Substitutions in a nanobody against an L7Ae family protein

The target is a ribosomal L7Ae/L30e/S12e/Gadd45 family protein from Proteinivorax.

Target sequence: MISLLGFARKAGKLSLGSTAVEKSIKAKKAKLIIITEDASNNTKDNFYKKANSMHIPIIEKFNQKQLGNALGKSNTTVVSIVDKGFAKAILKKWEGGKYSVE

Starting nanobody, numbered sequentially along the chain: QVQLQESGGGLVQAGGSLRLSCAASGSVFGISIMDWDRQAPGKQRELVATIDGDGSADYADSVKGRFTISRDNAKNTVYLQMNSLKPEDTAVYYCNAIVTERRYVVRIYWGQGTQVTVSS

Computed backbone of the complex, before any changes:
Amino acid sequence: MISLLGFARKAGKLSLGSTAVEKSIKAKKAKLIIITEDASNNTKDNFYKKANSMHIPIIEKFNQKQLGNALGKSNTTVVSIVDKGFAKAILKKWEGGKYSVE
Amino acid sequence: QVQLQESGGGLVQAGGSLRLSCAASGSVFGISIMDWDRQAPGKQRELVATIDGDGSADYADSVKGRFTISRDNAKNTVYLQMNSLKPEDTAVYYCNAIVTERRYVVRIYWGQGTQVTVSS
Repeated sequence: MISLLGFARKAGKLSLGSTAVEKSIKAKKAKLIIITEDASNNTKDNFYKKANSMHIPIIEKFNQKQLGNALGKSNTTVVSIVDKGFAKAILKKWEGGKYSVE
Repeated sequence: QVQLQESGGGLVQAGGSLRLSCAASGSVFGISIMDWDRQAPGKQRELVATIDGDGSADYADSVKGRFTISRDNAKNTVYLQMNSLKPEDTAVYYCNAIVTERRYVVRIYWGQGTQVTVSS
């Protein structure tokens, strides 16, 4: 899953950090939101509410260090994927690694 | 756990119309992206239509102007209105959906498919 985030960033299909993710939600570009497990409860609740009101799927995965190392931007707690194809591919890897029969 | 139930398939004469439904039941908090795919005998599965959570839709070139995808979030249901049907639209039609079951629990589900047969 984390390598797909790297590819999505190289393709220009990620928004990184709270401000950029909020802008992508308002612009109706966000197709999937990933928030880190170590994000503050206030940040998690804020993005959960925004994602639900806009019918955007949101998952909790990674920590700030993992995400920062993978994306080359430290202290990143939230990202959005602004492409349906990448969003579905990321979710398939998430489901396949967790609940897939194969 | 969530189930997708497809309905509305059947036999129809060319030029006719059908409306497919895909209803999600179970632990459904919300549905984000939903697709209709189809697979004709001897052919690869192809995307027919897609609709996202805000209602924005896209279509395969072969069905533009004839098919309309829509959603009813209150019923957790997505529809495919198929007008001006042609024999080449004959296929098994599959729905799939990105479903939020609860806070941070998001999964992709697939229906079993519904047969659409268009006779000349």

Every structure and outcome here reflects a model's prediction rather than an experimental result.

For G30S/D54G, the computed result was tighter binding. In CDR2, D54 had rested against target K28, whereas glycine only grazed target M54. S30 in CDR1 came just within reach of target H55, and the backbone of binder S56 gained a hydrogen bond to target K84. Glycine's flexibility may have let CDR2 settle closer, although neither substitution was tested alone. This variant became the working design.

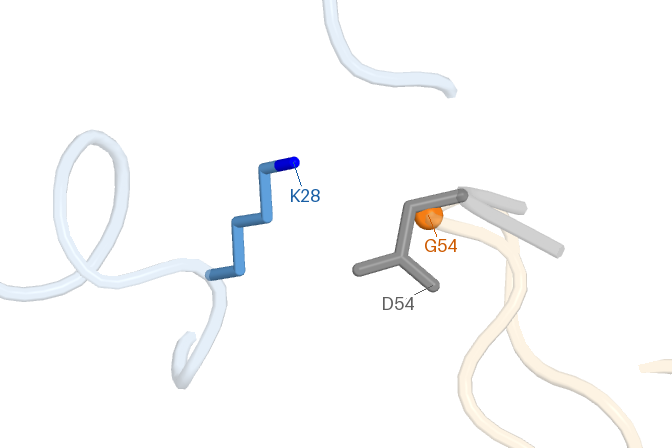
D54G near target K28, with the old side chain gray, the new one orange and target residues blue. Here and below, any dashes link polar atoms that lie close in one sampled model; the text follows the consensus of the predictions, so the two can differ.

S32Q/V106I amounted to a large predicted loss and was discarded. S32 had touched target P57 and hydrogen-bonded to the backbone of target H55, while V106 in CDR3 had sat on the target's hydrophobic P57, I59 and L91. The variant could not be placed reliably, so crowding by either larger side chain is only a possibility.

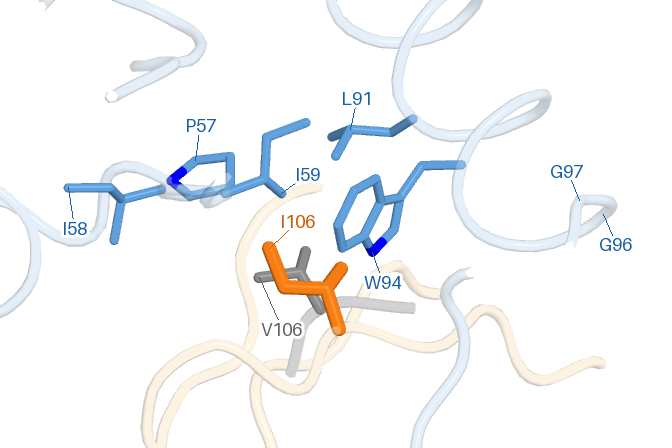
V106I with target P57, I59 and L91.

Introduced into the working design, Y104Q/R107Q weakened predicted binding and was dropped. Y104 had lain across target strand residues I35, I58, I59 and E60, but glutamine merely brushed target Y48 and N52. The binder shifted, and its R103 lost both a salt bridge to target D45 and packing on target Y48. A new hydrogen bond from Q107 to target K98 apparently could not compensate.

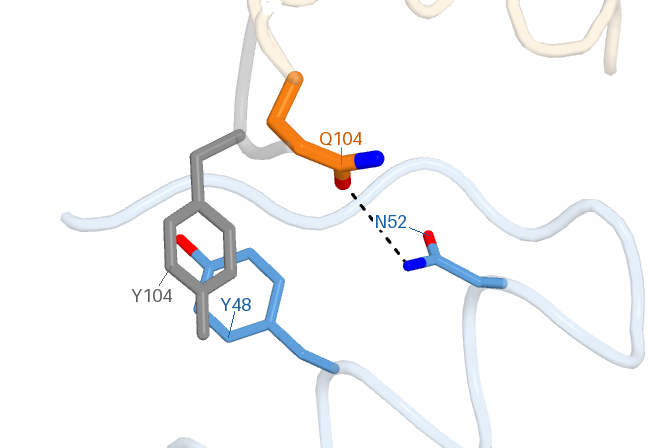
Y104Q near target Y48 and N52, with the old binder laid onto the new pose.

Computed binding was weaker for I98M/R102H, which was set aside. I98 in CDR3 had packed on target P57 and L91. Methionine kept L91 but traded P57 for A87 and K88 on the target helix. H102 made only a faint contact with target Y48, and binder S32 lost its hydrogen bond. A long, flexible side chain may suit position 98 less than a compact, branched one.

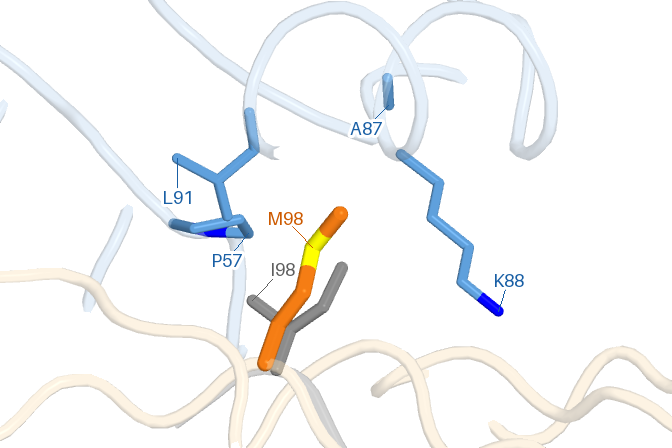
I98M with target P57, A87, K88 and L91.

R102I/V105T came out as a large loss in predicted binding and was rejected. Neither position held a steady target contact before or after. Nevertheless, the binder moved, giving up the S32 hydrogen bond and R103's hold on target D45 and Y48, while Y104 picked up target N52. These outlying residues may influence the shape of CDR3.

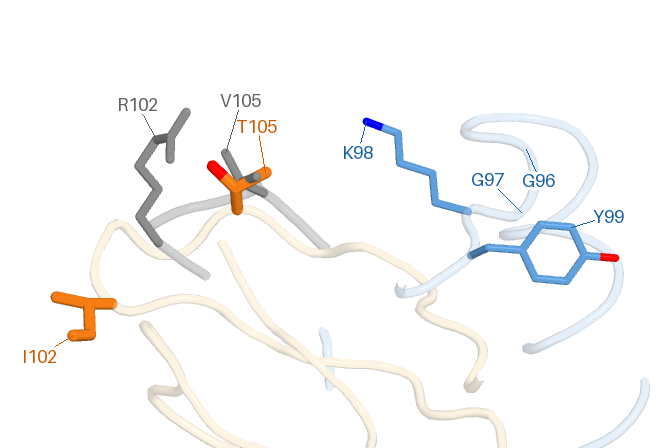
V105T and R102I with target G96, G97, K98 and Y99.

In the working design, F29L/I98V produced a predicted gain and was carried forward. Valine preserved the contacts of position 98 with target P57 and L91 and added K88, consistent with a compact side chain fitting there. In CDR1, F29 had packed on target N52, whereas leucine only skimmed N52 and Y48. The S32 hydrogen bond disappeared here too, so it was evidently dispensable.

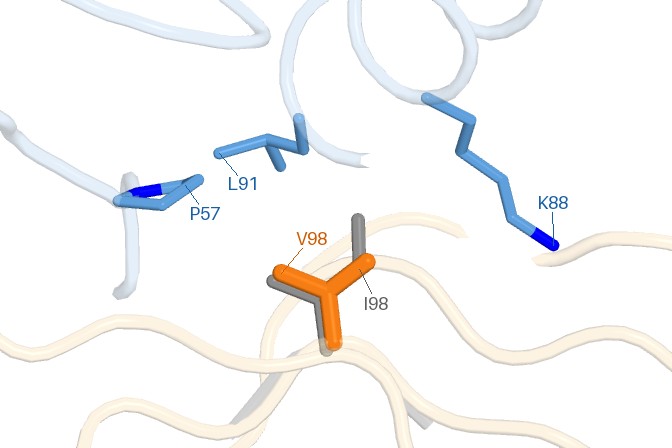
I98V with target P57, K88 and L91.

The computation for S32H/I33K gave much weaker binding, and the pair was discarded. S32 had lain against target P57, and I33 against target K84 and K88. No dependable arrangement emerged for the variant. Lysine would put a positive charge beside those target lysines, and histidine would add bulk near P57; either could have been responsible.

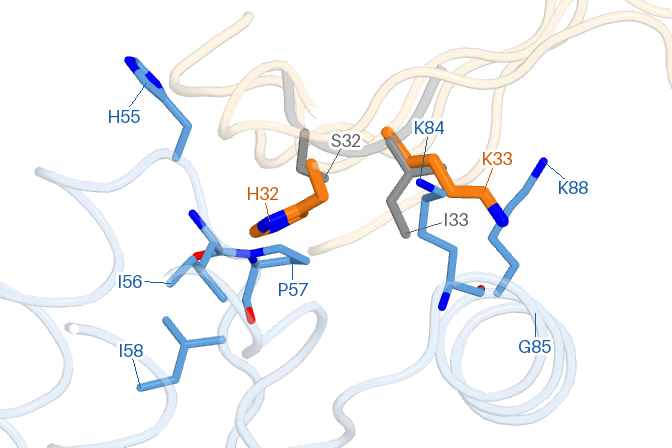
I33K and S32H near target P57, K84 and K88, with the variant laid onto the earlier design's pose.

G53S/E101T registered as a predicted loss and was not kept. Serine at CDR2 position 53, like glycine, scarcely reached target M54 and H55, and position 101 stayed free of steady contacts. Binder S30 gained packing on H55, but R103 let go of target D45 and Y48, and Y104 of target I35. The cost seemed to fall on CDR3.

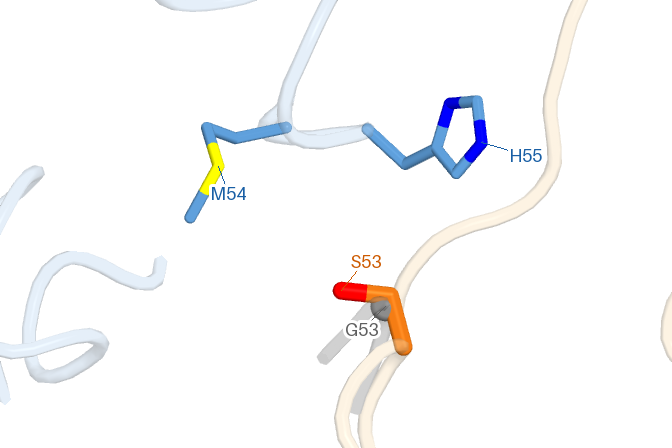
G53S with target M54 and H55.

Added to the working design, D58Q/R103Y sharply reduced predicted binding and was abandoned. D58 in CDR2 had formed a salt bridge with target K84, which neutral glutamine could only lean against. Y103 replaced neither arginine's salt bridge to target D45 nor its packing on Y48. Binder Y104 also left target I35, I58 and I59 for Y48. Both substitutions removed charge pairs, so their costs could not be separated.

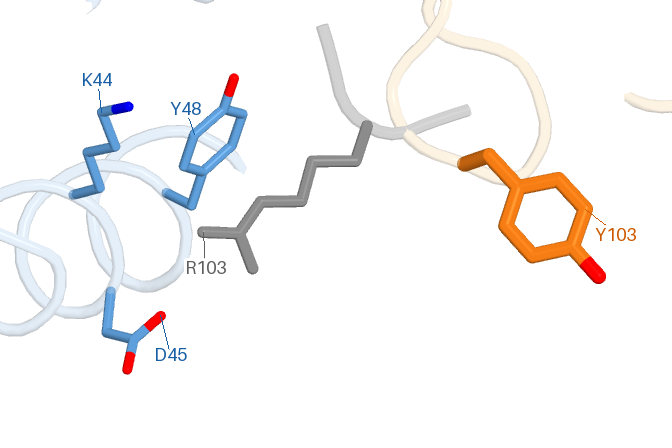
R103Y with target K44, D45 and Y48.

For I33T/R107Y, computed binding was far weaker, and the working design stood. The smaller, polar T33 hardly touched target K84 and lost K88, suggesting that isoleucine's nonpolar surface suited the hydrocarbon stems of these lysines. R107, by now resting on target E95 and Y99, gave way to a tyrosine against E95 and K98. Binder I108 exchanged its backbone hydrogen bond to target E95 for one to K98, and binder W110 met target Y99, without rescuing the variant.

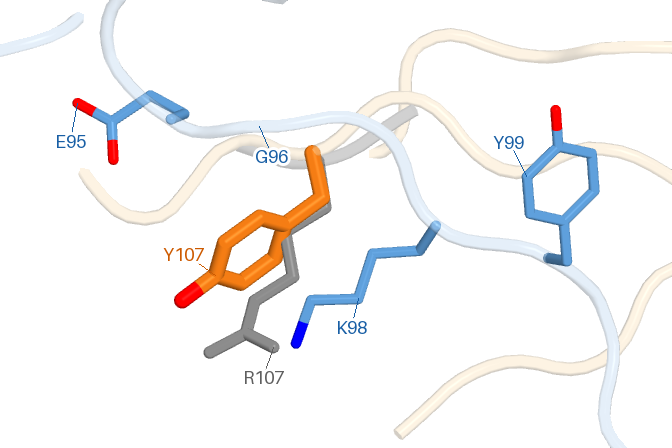
R107Y with target E95, K98 and Y99.

L29F/R107G counted as a loss in predicted binding and was dropped. Phenylalanine recovered its packing on target N52. Glycine, however, gave up arginine's contacts with target E95 and Y99 for a slight touch on K98, and the backbone hydrogen bond from binder I108 to E95 vanished. Glycine may have loosened this stretch of CDR3, though the return to phenylalanine could also have contributed.

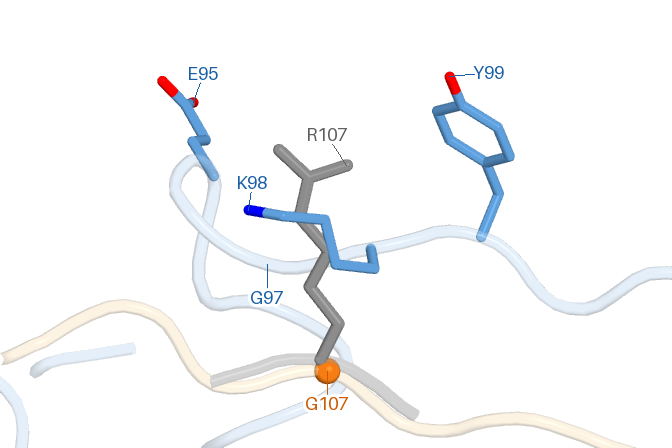
R107G with target E95, K98 and Y99.

Placed in the working design, L29F/R103L lowered predicted binding and was also dropped. F29 again packed on target N52. Leucine at 103 stayed against target Y48 but could not pair with D45, and binder Y104 lost target I35. This suggested that arginine's charge mattered alongside its length, although L29F again prevented a clean comparison.

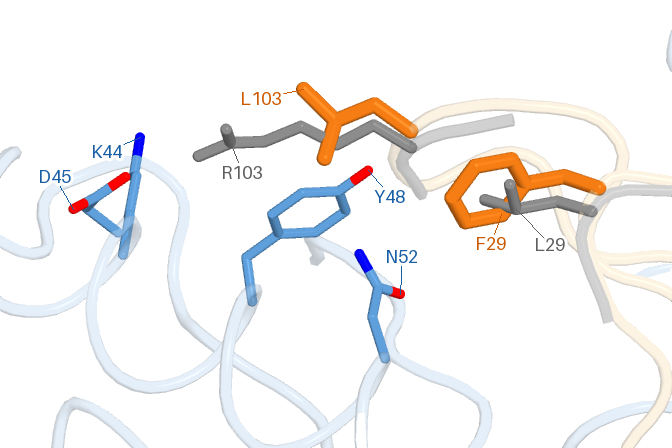
R103L and L29F with target D45, Y48 and N52.

The computed outcome for S56D/R107T was tighter binding, making it the new working design. Aspartate in CDR2 retained the backbone hydrogen bond to target K84 and added salt bridges to K84 and K31. Threonine had no steady contact, so arginine's packing on target E95 and Y99 was not essential. An extra negative charge among the target's lysines is the likelier explanation, though it was not isolated.

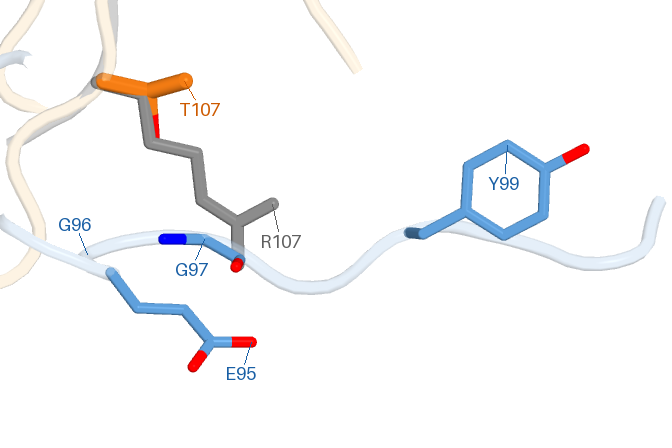
R107T with target E95, G96, G97 and Y99.

S32G/I108L proved roughly neutral for predicted binding and was not adopted. Glycine reduced the packing on target P57 to light contact with P57 and H55. In CDR3, leucine kept target K92, exchanged L91 for K88 and formed a backbone hydrogen bond with target K98, while binder V98 lost K88. These gains and losses may have cancelled.

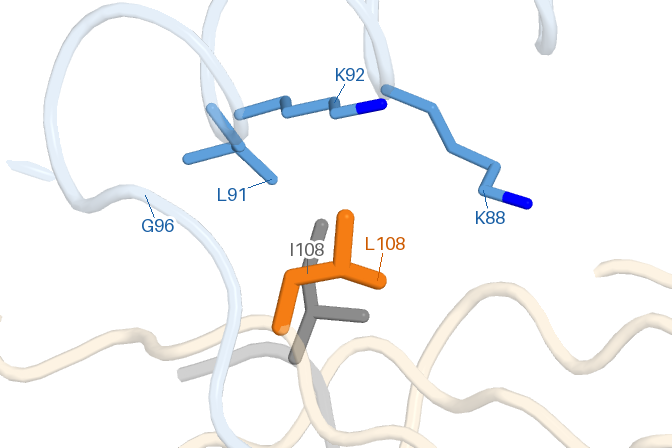
I108L with target K88, L91 and K92.

Built into the working design, S32G/Y104Q/T107G caused a large predicted loss and was rejected. G32 again sat lightly by target H55 and P57, and G107 just reached target W94 and E95. Q104 hydrogen-bonded to the backbone of target E60 but lost tyrosine's broad packing, and binder V106 came away from target P57, I59 and L91. Scattered new contacts, including binder V105 on P57, apparently made a poor replacement for this hydrophobic center.

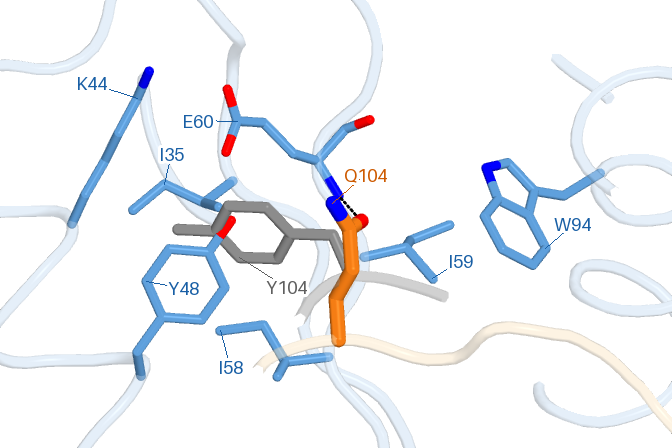
Y104Q with target I35, I58, I59 and E60.

With S32G/G53S/E101T, computed binding tightened, and the variant became the working design. S53 now hydrogen-bonded to the backbone of target M54 and H55 and packed on H55, as did binder S30. G32 only grazed target H55 and P57, and T101 had no steady contact. G53S/E101T had fared worse earlier, so context mattered. Removing the side chain at 32 may have let S53 approach, but S56D/R107T had also arrived in between.

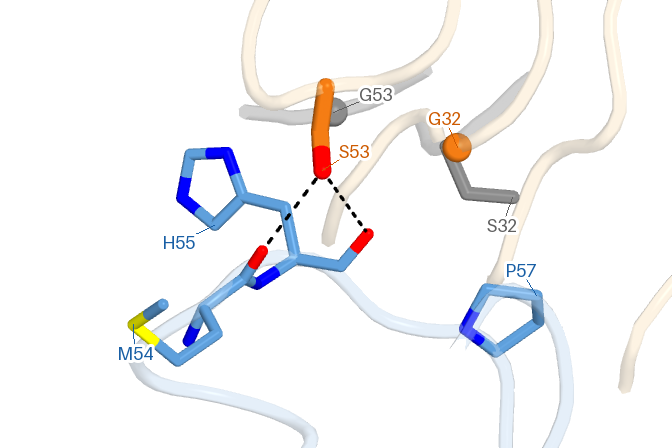
G53S and S32G with target M54, H55 and P57.

Y104E/V106M was a large setback for predicted binding and was discarded. Y104 had covered target I35, I58, I59 and E60, with V106 alongside on P57, I59 and L91. The variant had no trustworthy placement. Glutamate would bring a negative charge to a largely hydrophobic patch beside target E60, and methionine might overfill valine's site.

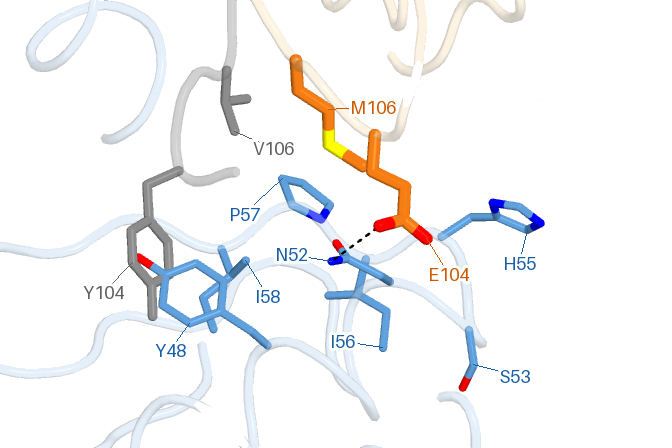
V106M and Y104E with target Y48, N52, P57 and I58.

Introduced into the working design, R102K/V105Q produced essentially no change in predicted binding and was not retained. Neither position contacted the target steadily, before or after. Compared with R102I/V105T, keeping a positive charge at 102 or avoiding a branched residue there may have helped, but the contacts did not settle this.

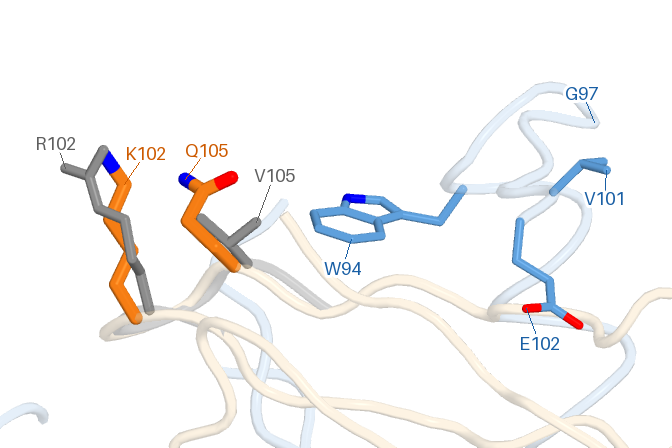
R102K and V105Q with target W94, G97, V101 and E102.

The best design overall carried F29L/G30S/S32G/G53S/D54G/S56D/I98V/E101T/R107T. Its interface was modelled with confidence, and its predicted binding was far better than that of the starting nanobody.

Final sequence: QVQLQESGGGLVQAGGSLRLSCAASGSVLSIGIMDWDRQAPGKQRELVATIDSGGDADYADSVKGRFTISRDNAKNTVYLQMNSLKPEDTAVYYCNAVVTTRRYVVTIYWGQGTQVTVSS

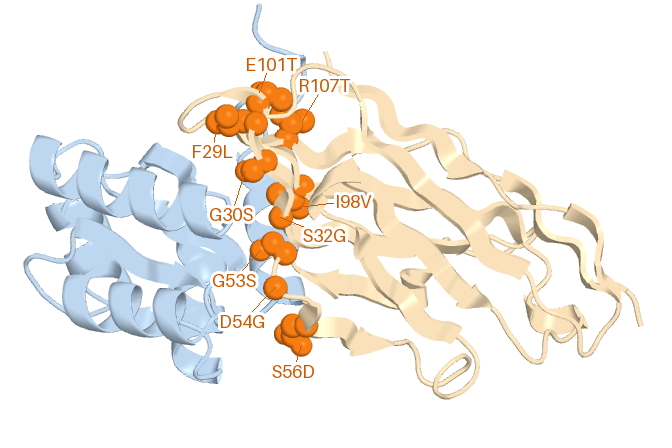
The whole final complex, with the target pale blue, the binder pale orange and side chains that differ from the start as orange spheres.

The predictions favor a hydrophobic CDR3 center: an aromatic Y104 across target I35, I58, I59 and E60, compact valines at 98 and 106 against target P57 and L91, and isoleucine or leucine at 108 on the helix bearing target K88 and K92. Beside this center, they favor a long, positive R103 that reaches target D45 and lies on Y48.

Around the target's K31, K84 and K88, the predictions favor binder aspartates at 35, 52, 56 and 58, supported by a nonpolar I33 and a hydrogen bond from N96. Near target M54 and H55, they favor small binder residues, with serines at 30 and 53 accompanied by glycines at 32 and 54.

Because substitutions were tested together, the cautions are inferences. The predictions argue against glutamine or glutamate at binder position 104, larger residues at 32 or 106, lysine or threonine at 33, glycine at 107, and removing the charges at 58 or 103. They also favor care at CDR3 positions that make no contact, since changes there could dislodge the residues that do.